# Substitutions in a minibinder against LEA protein D-34

One leucine on a helix of late embryogenesis abundant (LEA) protein D-34, from rosids, sits where two helices of a designed 68-residue minibinder meet. Here we follow changes to that binder, one substitution at a time. All structures and effects on binding come from computation, and none has been observed in an experiment.

The target sequence: MVKYNCYKPKTEIICSGSSEDVVGQYYQDVGRSDSQGDVDITIGEALQATALTSGEKPVEWSDAAAIHEAEVRATGRKTIMPDGITAAAQSAATRNARTTRDEDKTKLGEVLSNASTKLASDKGATRGDAESVMSVEKRDDPNFTTHPAGVATSIAAAVRLNRRQRPG

The starting binder: SYIERLYRKLRRMMRREARFMSRRNRRRFLREFREMMEEAEDPDEDPYFRVIMKHIQFRRILRRFLNQ

Folding the sequences together gives this model.
């Protein structure tokens, strides 16, 4: 149900800091007043966490593949939406491959900072979701063991938090 | 290390958000943040998983204080 974030985020908070990563994280996603704690952490929330933890990383094809799989798991649809996060990630990866200067590359945070609002639908993150996204991410990243964990790790972290919130 | 940088980023975000709160809400928010950071840690847990979970928890804590 993509309308899990059906409240239009109240995006009025502007956190002007010295770091773009804090201001660009779109405060509105944490500003919702819905029942918190009774609802599983969603795939979209995990993707937004990736924007915070790995947001300065230039987008690579392994990221785009992981984002695509995460969107499929969240929406149930394999079709890539032209204005969705997968399309943005694929476009960024393609453009970055042709870009020489690192500061000119599109960063993962730019693609993922509003993930919860850009997914057509969303759902609570499950172990199957994390495993599926991890499998895809590893396949497309020949240096996977030497890089910080990306999209799949954030989904796995969400799954672990969901289990802690529902002991048993 | 990269993990340490992520914890510093989390604390910077916390301090920045606290500046926009009333004195009462700031005190409560800082208390909840401290409790989150002081939670007993699973020694078998990957430190990267741990810091990601803290970022997720932080966003949820923050949501509560902004949607009073």
């Amino acid at each position: 149900m993509v309308k899990y974030n059906c409240y239009k985020p109240k995006t009025e908070i502007i956190c002007s800091g010295s770091s773009e990563d804090v201001v660009g994280q779109y405060y509105q996603d944490v500003g919702r007043s819905d029942s918190q704690g009774d609802v599983d952490i969603t795939i979209g929330e995990a993707l937004q966490a990736t924007a915070l933890t790995s947001g300065e990383k230039p987008v690579e094809w392994s990221d785009a593949a992981a984002i695509h799989e995460a969107e499929v798991r969240a929406t149930g649809r394999k079709t890539i939406m032209p204005d969705g996060i997968t399309a943005a990630a694929q476009s960024a990866a393609t453009r970055n491959a042709r870009t020489t200067r690192d500061e000119d590359k599109t960063k993962l945070g730019e693609v993922l900072s509003n993930a919860s609002t850009k997914l057509a639908s969303d759902k609570g993150a499950t172990r199957g979701d994390a495993e599926s996204v991890m499998s895809v991410e590893k396949r497309d990243d020949p240096n996977f063991t030497t890089h910080p964990a990306g999209v799949a790790t954030s989904i796995a972290a969400a799954v672990r938090l969901n289990r802690r919130q529902r002991p048993g | 290390s990269y993990i340490e940088r992520l914890y510093r980023k989390l604390r910077r975000m916390m301090r920045r958000e606290a500046r926009f709160m009333s004195r009462r809400n700031r005190r409560r928010f800082l208390r909840e943040f401290r409790e989150m950071m002081e939670e007993a840690e699973d020694p078998d847990e990957d430190p990267y998983f741990r810091v990601i979970m803290k970022h997720i928890q932080f966003r949820r804590i923050l949501r509560r204080f902004l949607n009073q």

That leucine is the target's L52. The binder's first helix runs past it and its neighbor T53, while the third helix also reaches the target helix carrying T153, A157 and L161. Each mutant is compared with the baseline, meaning the best design so far.

## K9H

How would binding shift if the binder took on K9H? It would likely weaken.

K9, in the binder's first helix, hydrogen-bonds to the backbone of target L52. Histidine is shorter and may not reach that far, although the mutant cannot be placed on the target reliably enough to tell. The baseline keeps K9.

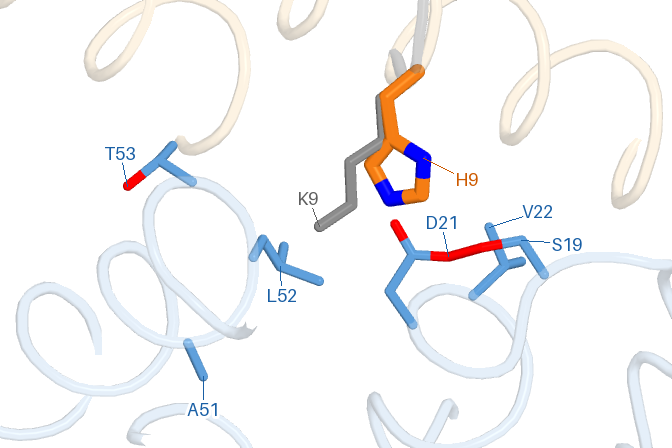
K9H laid onto the baseline's pose near target L52 and T53, with the old side chain gray, the new one orange and target residues blue. Each close-up shows one of several predicted models, with close polar atoms joined by dashes; the text counts only contacts that most of the models share.

## R60W

Is binding lost with R60W? Yes, it is predicted to decline.

From the third helix, binder R60 hydrogen-bonds to the backbone of target V39 and D40, rests against I41 and forms a salt bridge with the target's E45. Tryptophan has no charge and only one side-chain hydrogen-bond donor, so it probably cannot sustain that network. No dependable pose emerges for the mutant, and it is set aside.

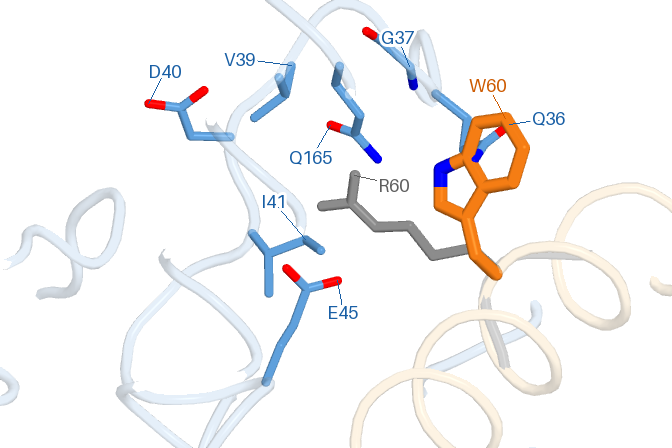
R60W overlaid on the baseline's pose, beside target V39, D40, I41 and E45.

## R60E

True or false: would R60E outperform the baseline? False, it is expected to underperform.

This substitution puts a negative charge where the binder's arginine pairs with target E45, close to the acidic D40. Repulsion and lost hydrogen bonds are plausible causes, but the mutant's position on the target is uncertain. R60 stays.

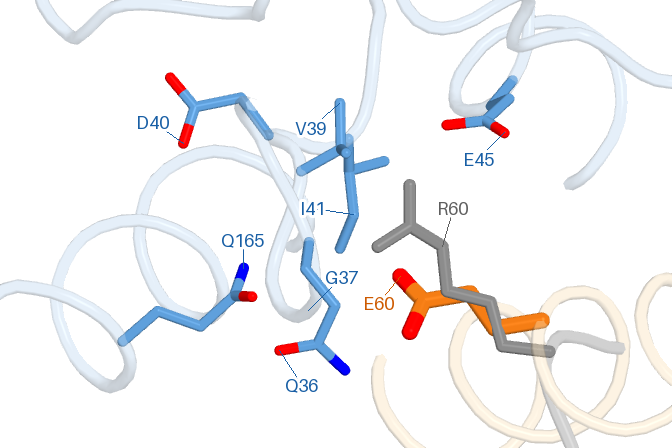
R60E with target V39, D40, I41 and E45.

## R60K

If the binder carried R60K, would binding get stronger? No, the prediction is that it weakens instead.

The binder shifts, and K60 still touches target I41 but makes neither the backbone hydrogen bonds nor the salt bridge. Positive charge alone seems insufficient. All three replacements suggest that this spot suits arginine's long reach and flat guanidinium group, which can donate hydrogen bonds in several directions. The baseline is unchanged.

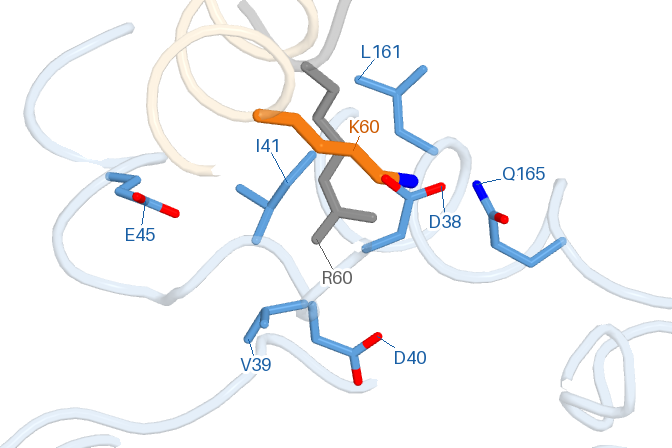
R60K among target V39, D40, I41, E45 and L161.

## M53I

What would M53I do to binding? It would probably leave it about the same.

M53, in the binder's third helix, lies across target A157, R160 and L161. In a shifted pose, isoleucine reaches only L161, and binder I56 and Q57 lose touch with that leucine. The contacts do not explain why these losses cost so little. With no gain, the baseline retains methionine.

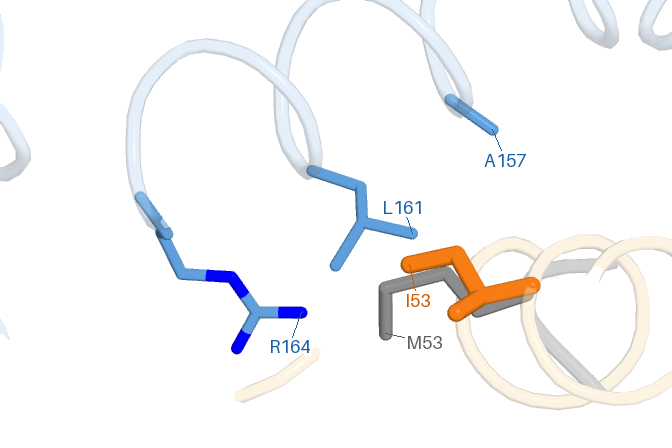
M53I near target A157, L161 and R164, with the old binder laid onto the new pose.

## E17L

Does E17L cost the binder any affinity? No, predicted affinity rises.

E17, in the binder's first helix, hydrogen-bonds to target Y27. Leucine gives up that bond and, as the binder repositions, settles against target V23 and Y26. A valine and an aromatic ring offer a largely nonpolar surface, which probably suits leucine better than a carboxylate that is costly to take out of water. E17L joins the baseline.

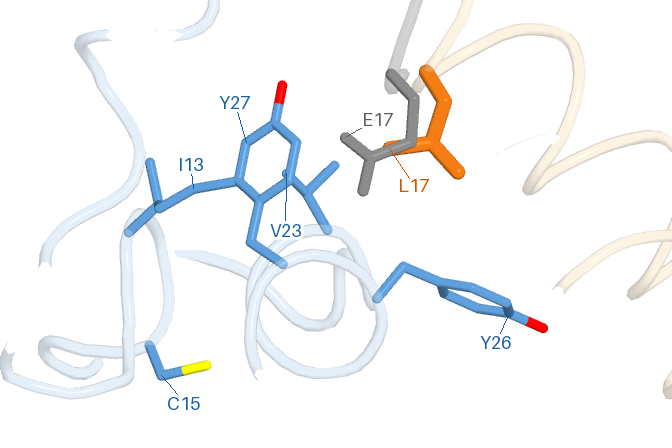
E17L beside target V23, Y26 and Y27.

## F20K

True or false: would F20K beat this new baseline? False, its computed binding is weaker.

Binder F20 sits a helical turn from L17 and also leans on target V23. Lysine finds no lasting partner there. The pose moves, and binder L17, I56 and L66 part from target V23, A157 and Y27, respectively. The ring may help hold a hydrophobic patch in place, and it stays.

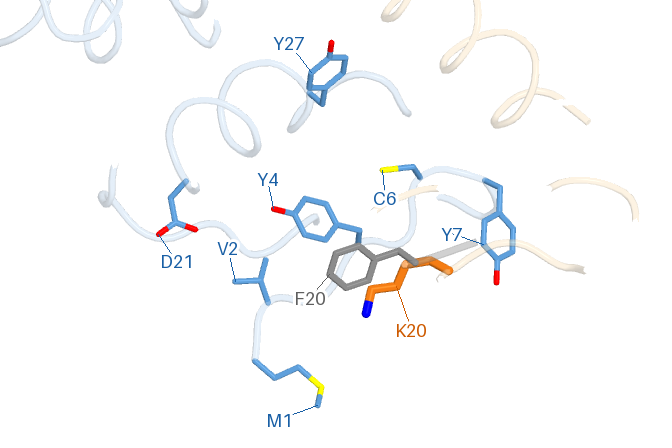
F20K with target Y4, Y7, D21 and Y27.

## I52H

Would the binder hold on more tightly with I52H? No, it is predicted to bind far more weakly.

I52, in the binder's third helix, nestles among target T53, A149, T153, S154 and A157. These small side chains surround it from two separate stretches of the target. Histidine's flat, polar ring probably fits that space poorly, though there is no trustworthy pose to check this against. I52 is kept.

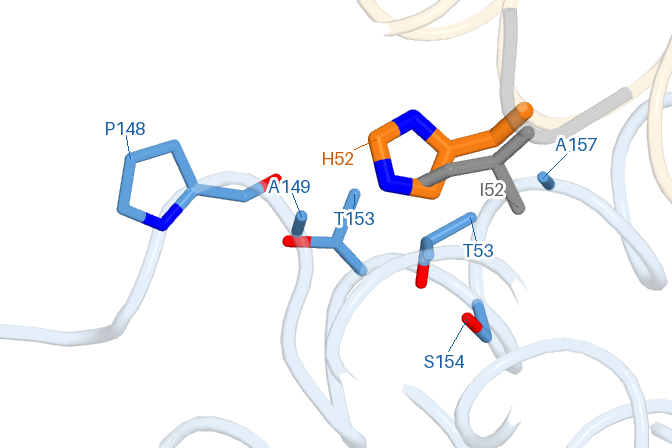
I52H surrounded by target T53, A149, T153, S154 and A157.

## R19W

How would binding respond to R19W? It would probably not shift much.

R19, in the binder's first helix, has no consistent contact with the target. Tryptophan reaches target P9 in an altered pose. Aromatic rings often pair well with proline, but this loop contact may be too peripheral to matter. The substitution is not carried forward.

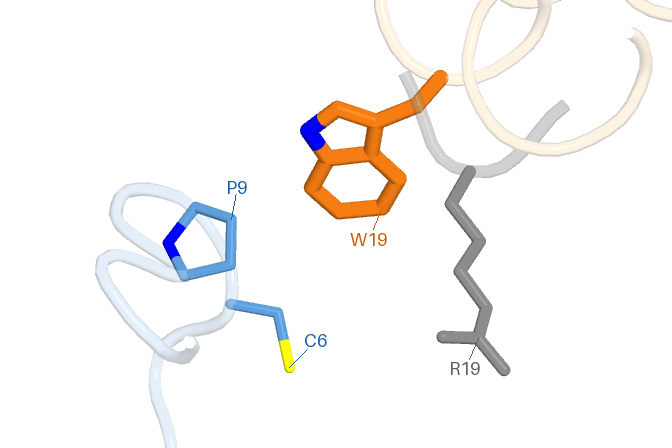
R19W near target C6 and P9.

## L6M

Is any binding lost with L6M? Yes, modelled binding declines.

Both leucine and methionine touch target T53 from this position in the first helix. The mutant even adds contacts, between binder Y2 and target A149 and between binder H55 and target L52, so the contacts do not account for the drop. One possibility is that flexible methionine costs more to hold still. L6 remains.

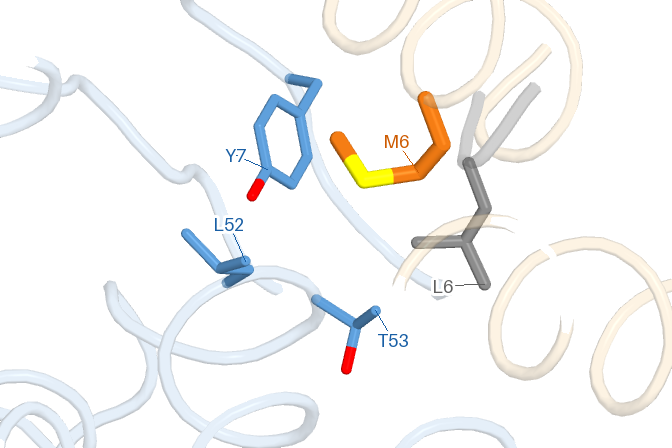
L6M beside target Y7, L52 and T53.

## Y48F

True or false: would Y48F bind better than the baseline? False, it is expected to bind far worse.

Y48, early in the binder's third helix, lies against P148 and A149 in a target loop, and so does phenylalanine. The pose shifts, with binder H55 gaining target L52 and binder I56 losing target A157. Only a hydroxyl has been removed, yet it has no identified hydrogen bond to the target, leaving the size of the loss unexplained. The tyrosine stays.

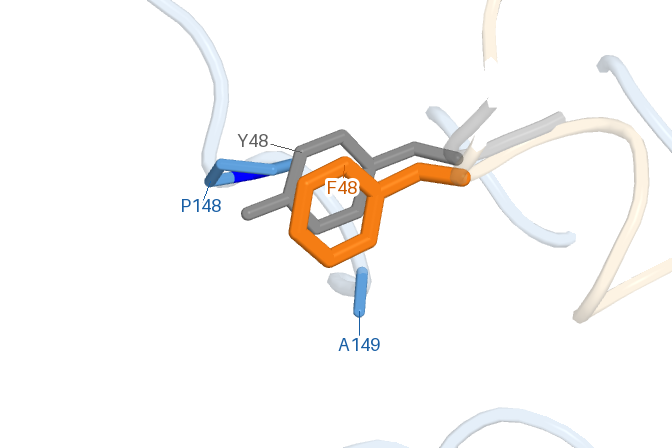
Y48F against target P148 and A149.

## Y48E

If the binder carried Y48E, would its grip improve? No, it would likely weaken.

Glutamate keeps the contact with target P148 but loses A149. Elsewhere, binder Y2 picks up target A149 and binder L17 picks up target Y27. Both mutants at position 48 suggest a preference for tyrosine, perhaps because it combines a ring with a polar tip, and the baseline keeps it.

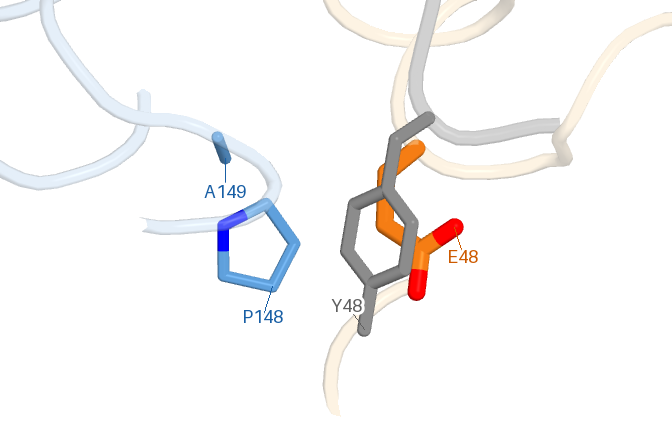
Y48E next to target P148 and A149.

## H55F

How would binding change with H55F? It is predicted to strengthen greatly.

In the baseline, H55 on the binder's third helix touches only target T53. Phenylalanine covers both L52 and T53, and its nonpolar ring is probably a better match for the leucine and the threonine's methyl group.

Other contacts rearrange too. Binder Y2, K9 and M13 gain packing against target A149, L52 and Y27, respectively. Binder L17 and L62 leave target V23 and Y26, and binder R59 loses its salt bridge to target D29. H55F joins E17L in the baseline.

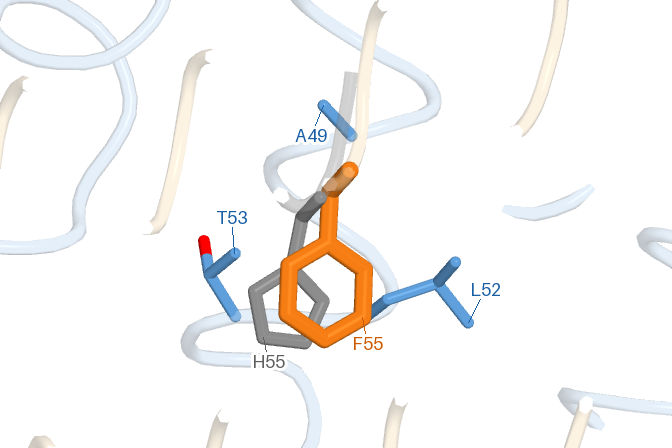
H55F with target A49, L52 and T53.

## F49I

Does binding suffer with F49I? No, it is computed to improve.

F49, in the binder's third helix, contacts target T153, A156 and R160. The smaller isoleucine meets A157 and R160, and the binder resettles. Its L17 now touches target V23 and Y26 and its R59 reaches target Q48, while its K9, M13 and I52 give up packing against target L52, Y27 and T53, respectively.

Less bulk may let the whole binder seat more comfortably, so the benefit need not be local. F49I is carried forward.

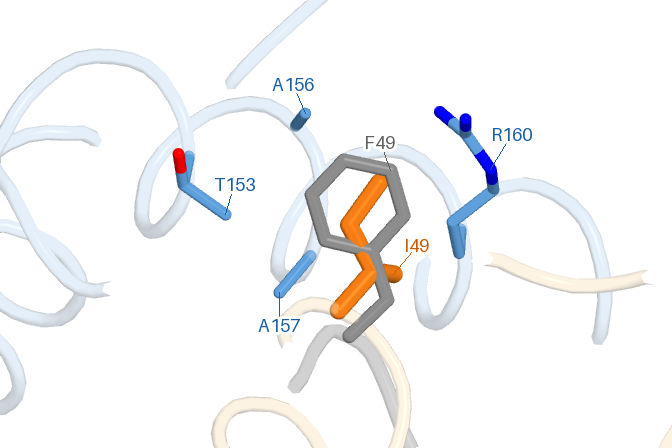
F49I alongside target T153, A156, A157 and R160.

## I52L

True or false: would I52L outperform the baseline? False, the two roughly tie in predicted binding.

Leucine at binder position 52 keeps target A149, T153 and S154, and trades A157 for T53. Binder Y2 loses its hydrogen bond to the backbone of target T53, and binder I56 loses target A49. Read alongside I52H, this suggests that aliphatic character matters more than where the side chain branches. The baseline keeps I52.

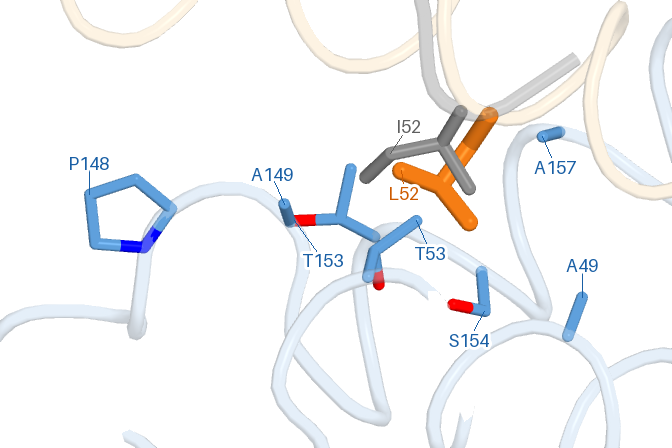
I52L among target T53, A149, T153, S154 and A157.

## M53A

Would M53A make binding stronger? No, it is expected to stay about the same.

Binder M53 now spans target A157, R160, L161 and R164, of which alanine keeps only L161. Meanwhile binder F58 and R59 gain contact with target Y26, including a backbone hydrogen bond for R59, and binder L62 loses target Y27. Those gains may compensate, but the earlier tie with isoleucine suggests that methionine's length is simply dispensable. The substitution is not adopted.

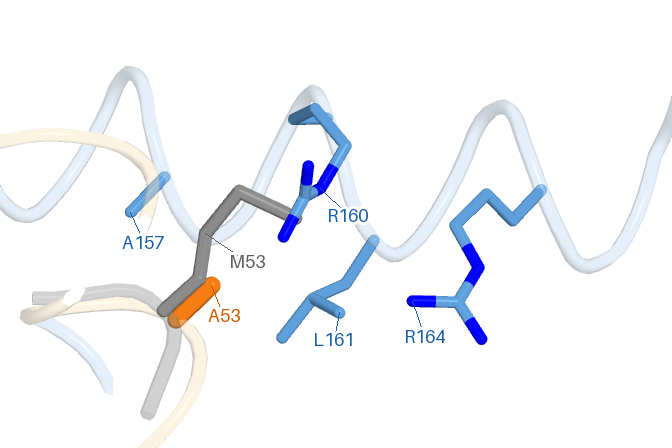
M53A near target A157, R160, L161 and R164.

## What this target wants from a binder

The best design overall carries E17L, F49I and H55F. It is predicted to bind far better than the start, and its interface is modelled with confidence.

Its sequence: SYIERLYRKLRRMMRRLARFMSRRNRRRFLREFREMMEEAEDPDEDPYIRVIMKFIQFRRILRRFLNQ

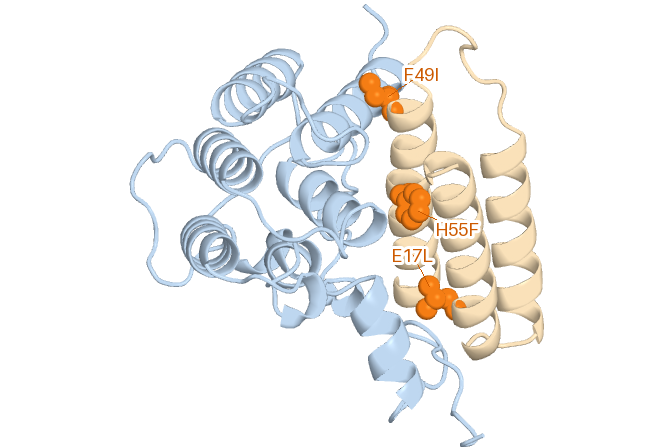
The whole final complex, with the target pale blue, the binder pale orange and the side chains of binder L17, I49 and F55 as orange spheres.

The predictions favor a hydrophobic face on the binder's third helix: phenylalanine at 55 over target L52 and T53, isoleucine or leucine at 52 among the small residues around target T153, and isoleucine in preference to phenylalanine at 49. On the first helix, they favor leucine at 6, with L17 and F20 facing the nonpolar patch around target V22, V23 and Y26.

Two more binder positions appear to need particular side chains: tyrosine at 48 against target P148 and A149, and arginine at 60 to engage the target's D40 backbone and E45. Binder positions 19 and 53 look more forgiving.

The predictions argue against histidine at binder position 52, charged residues at 17 and 20, and trading K9 for histidine. They also counsel care with substitutions that look conservative, since R60K, L6M and especially Y48F all lower computed binding.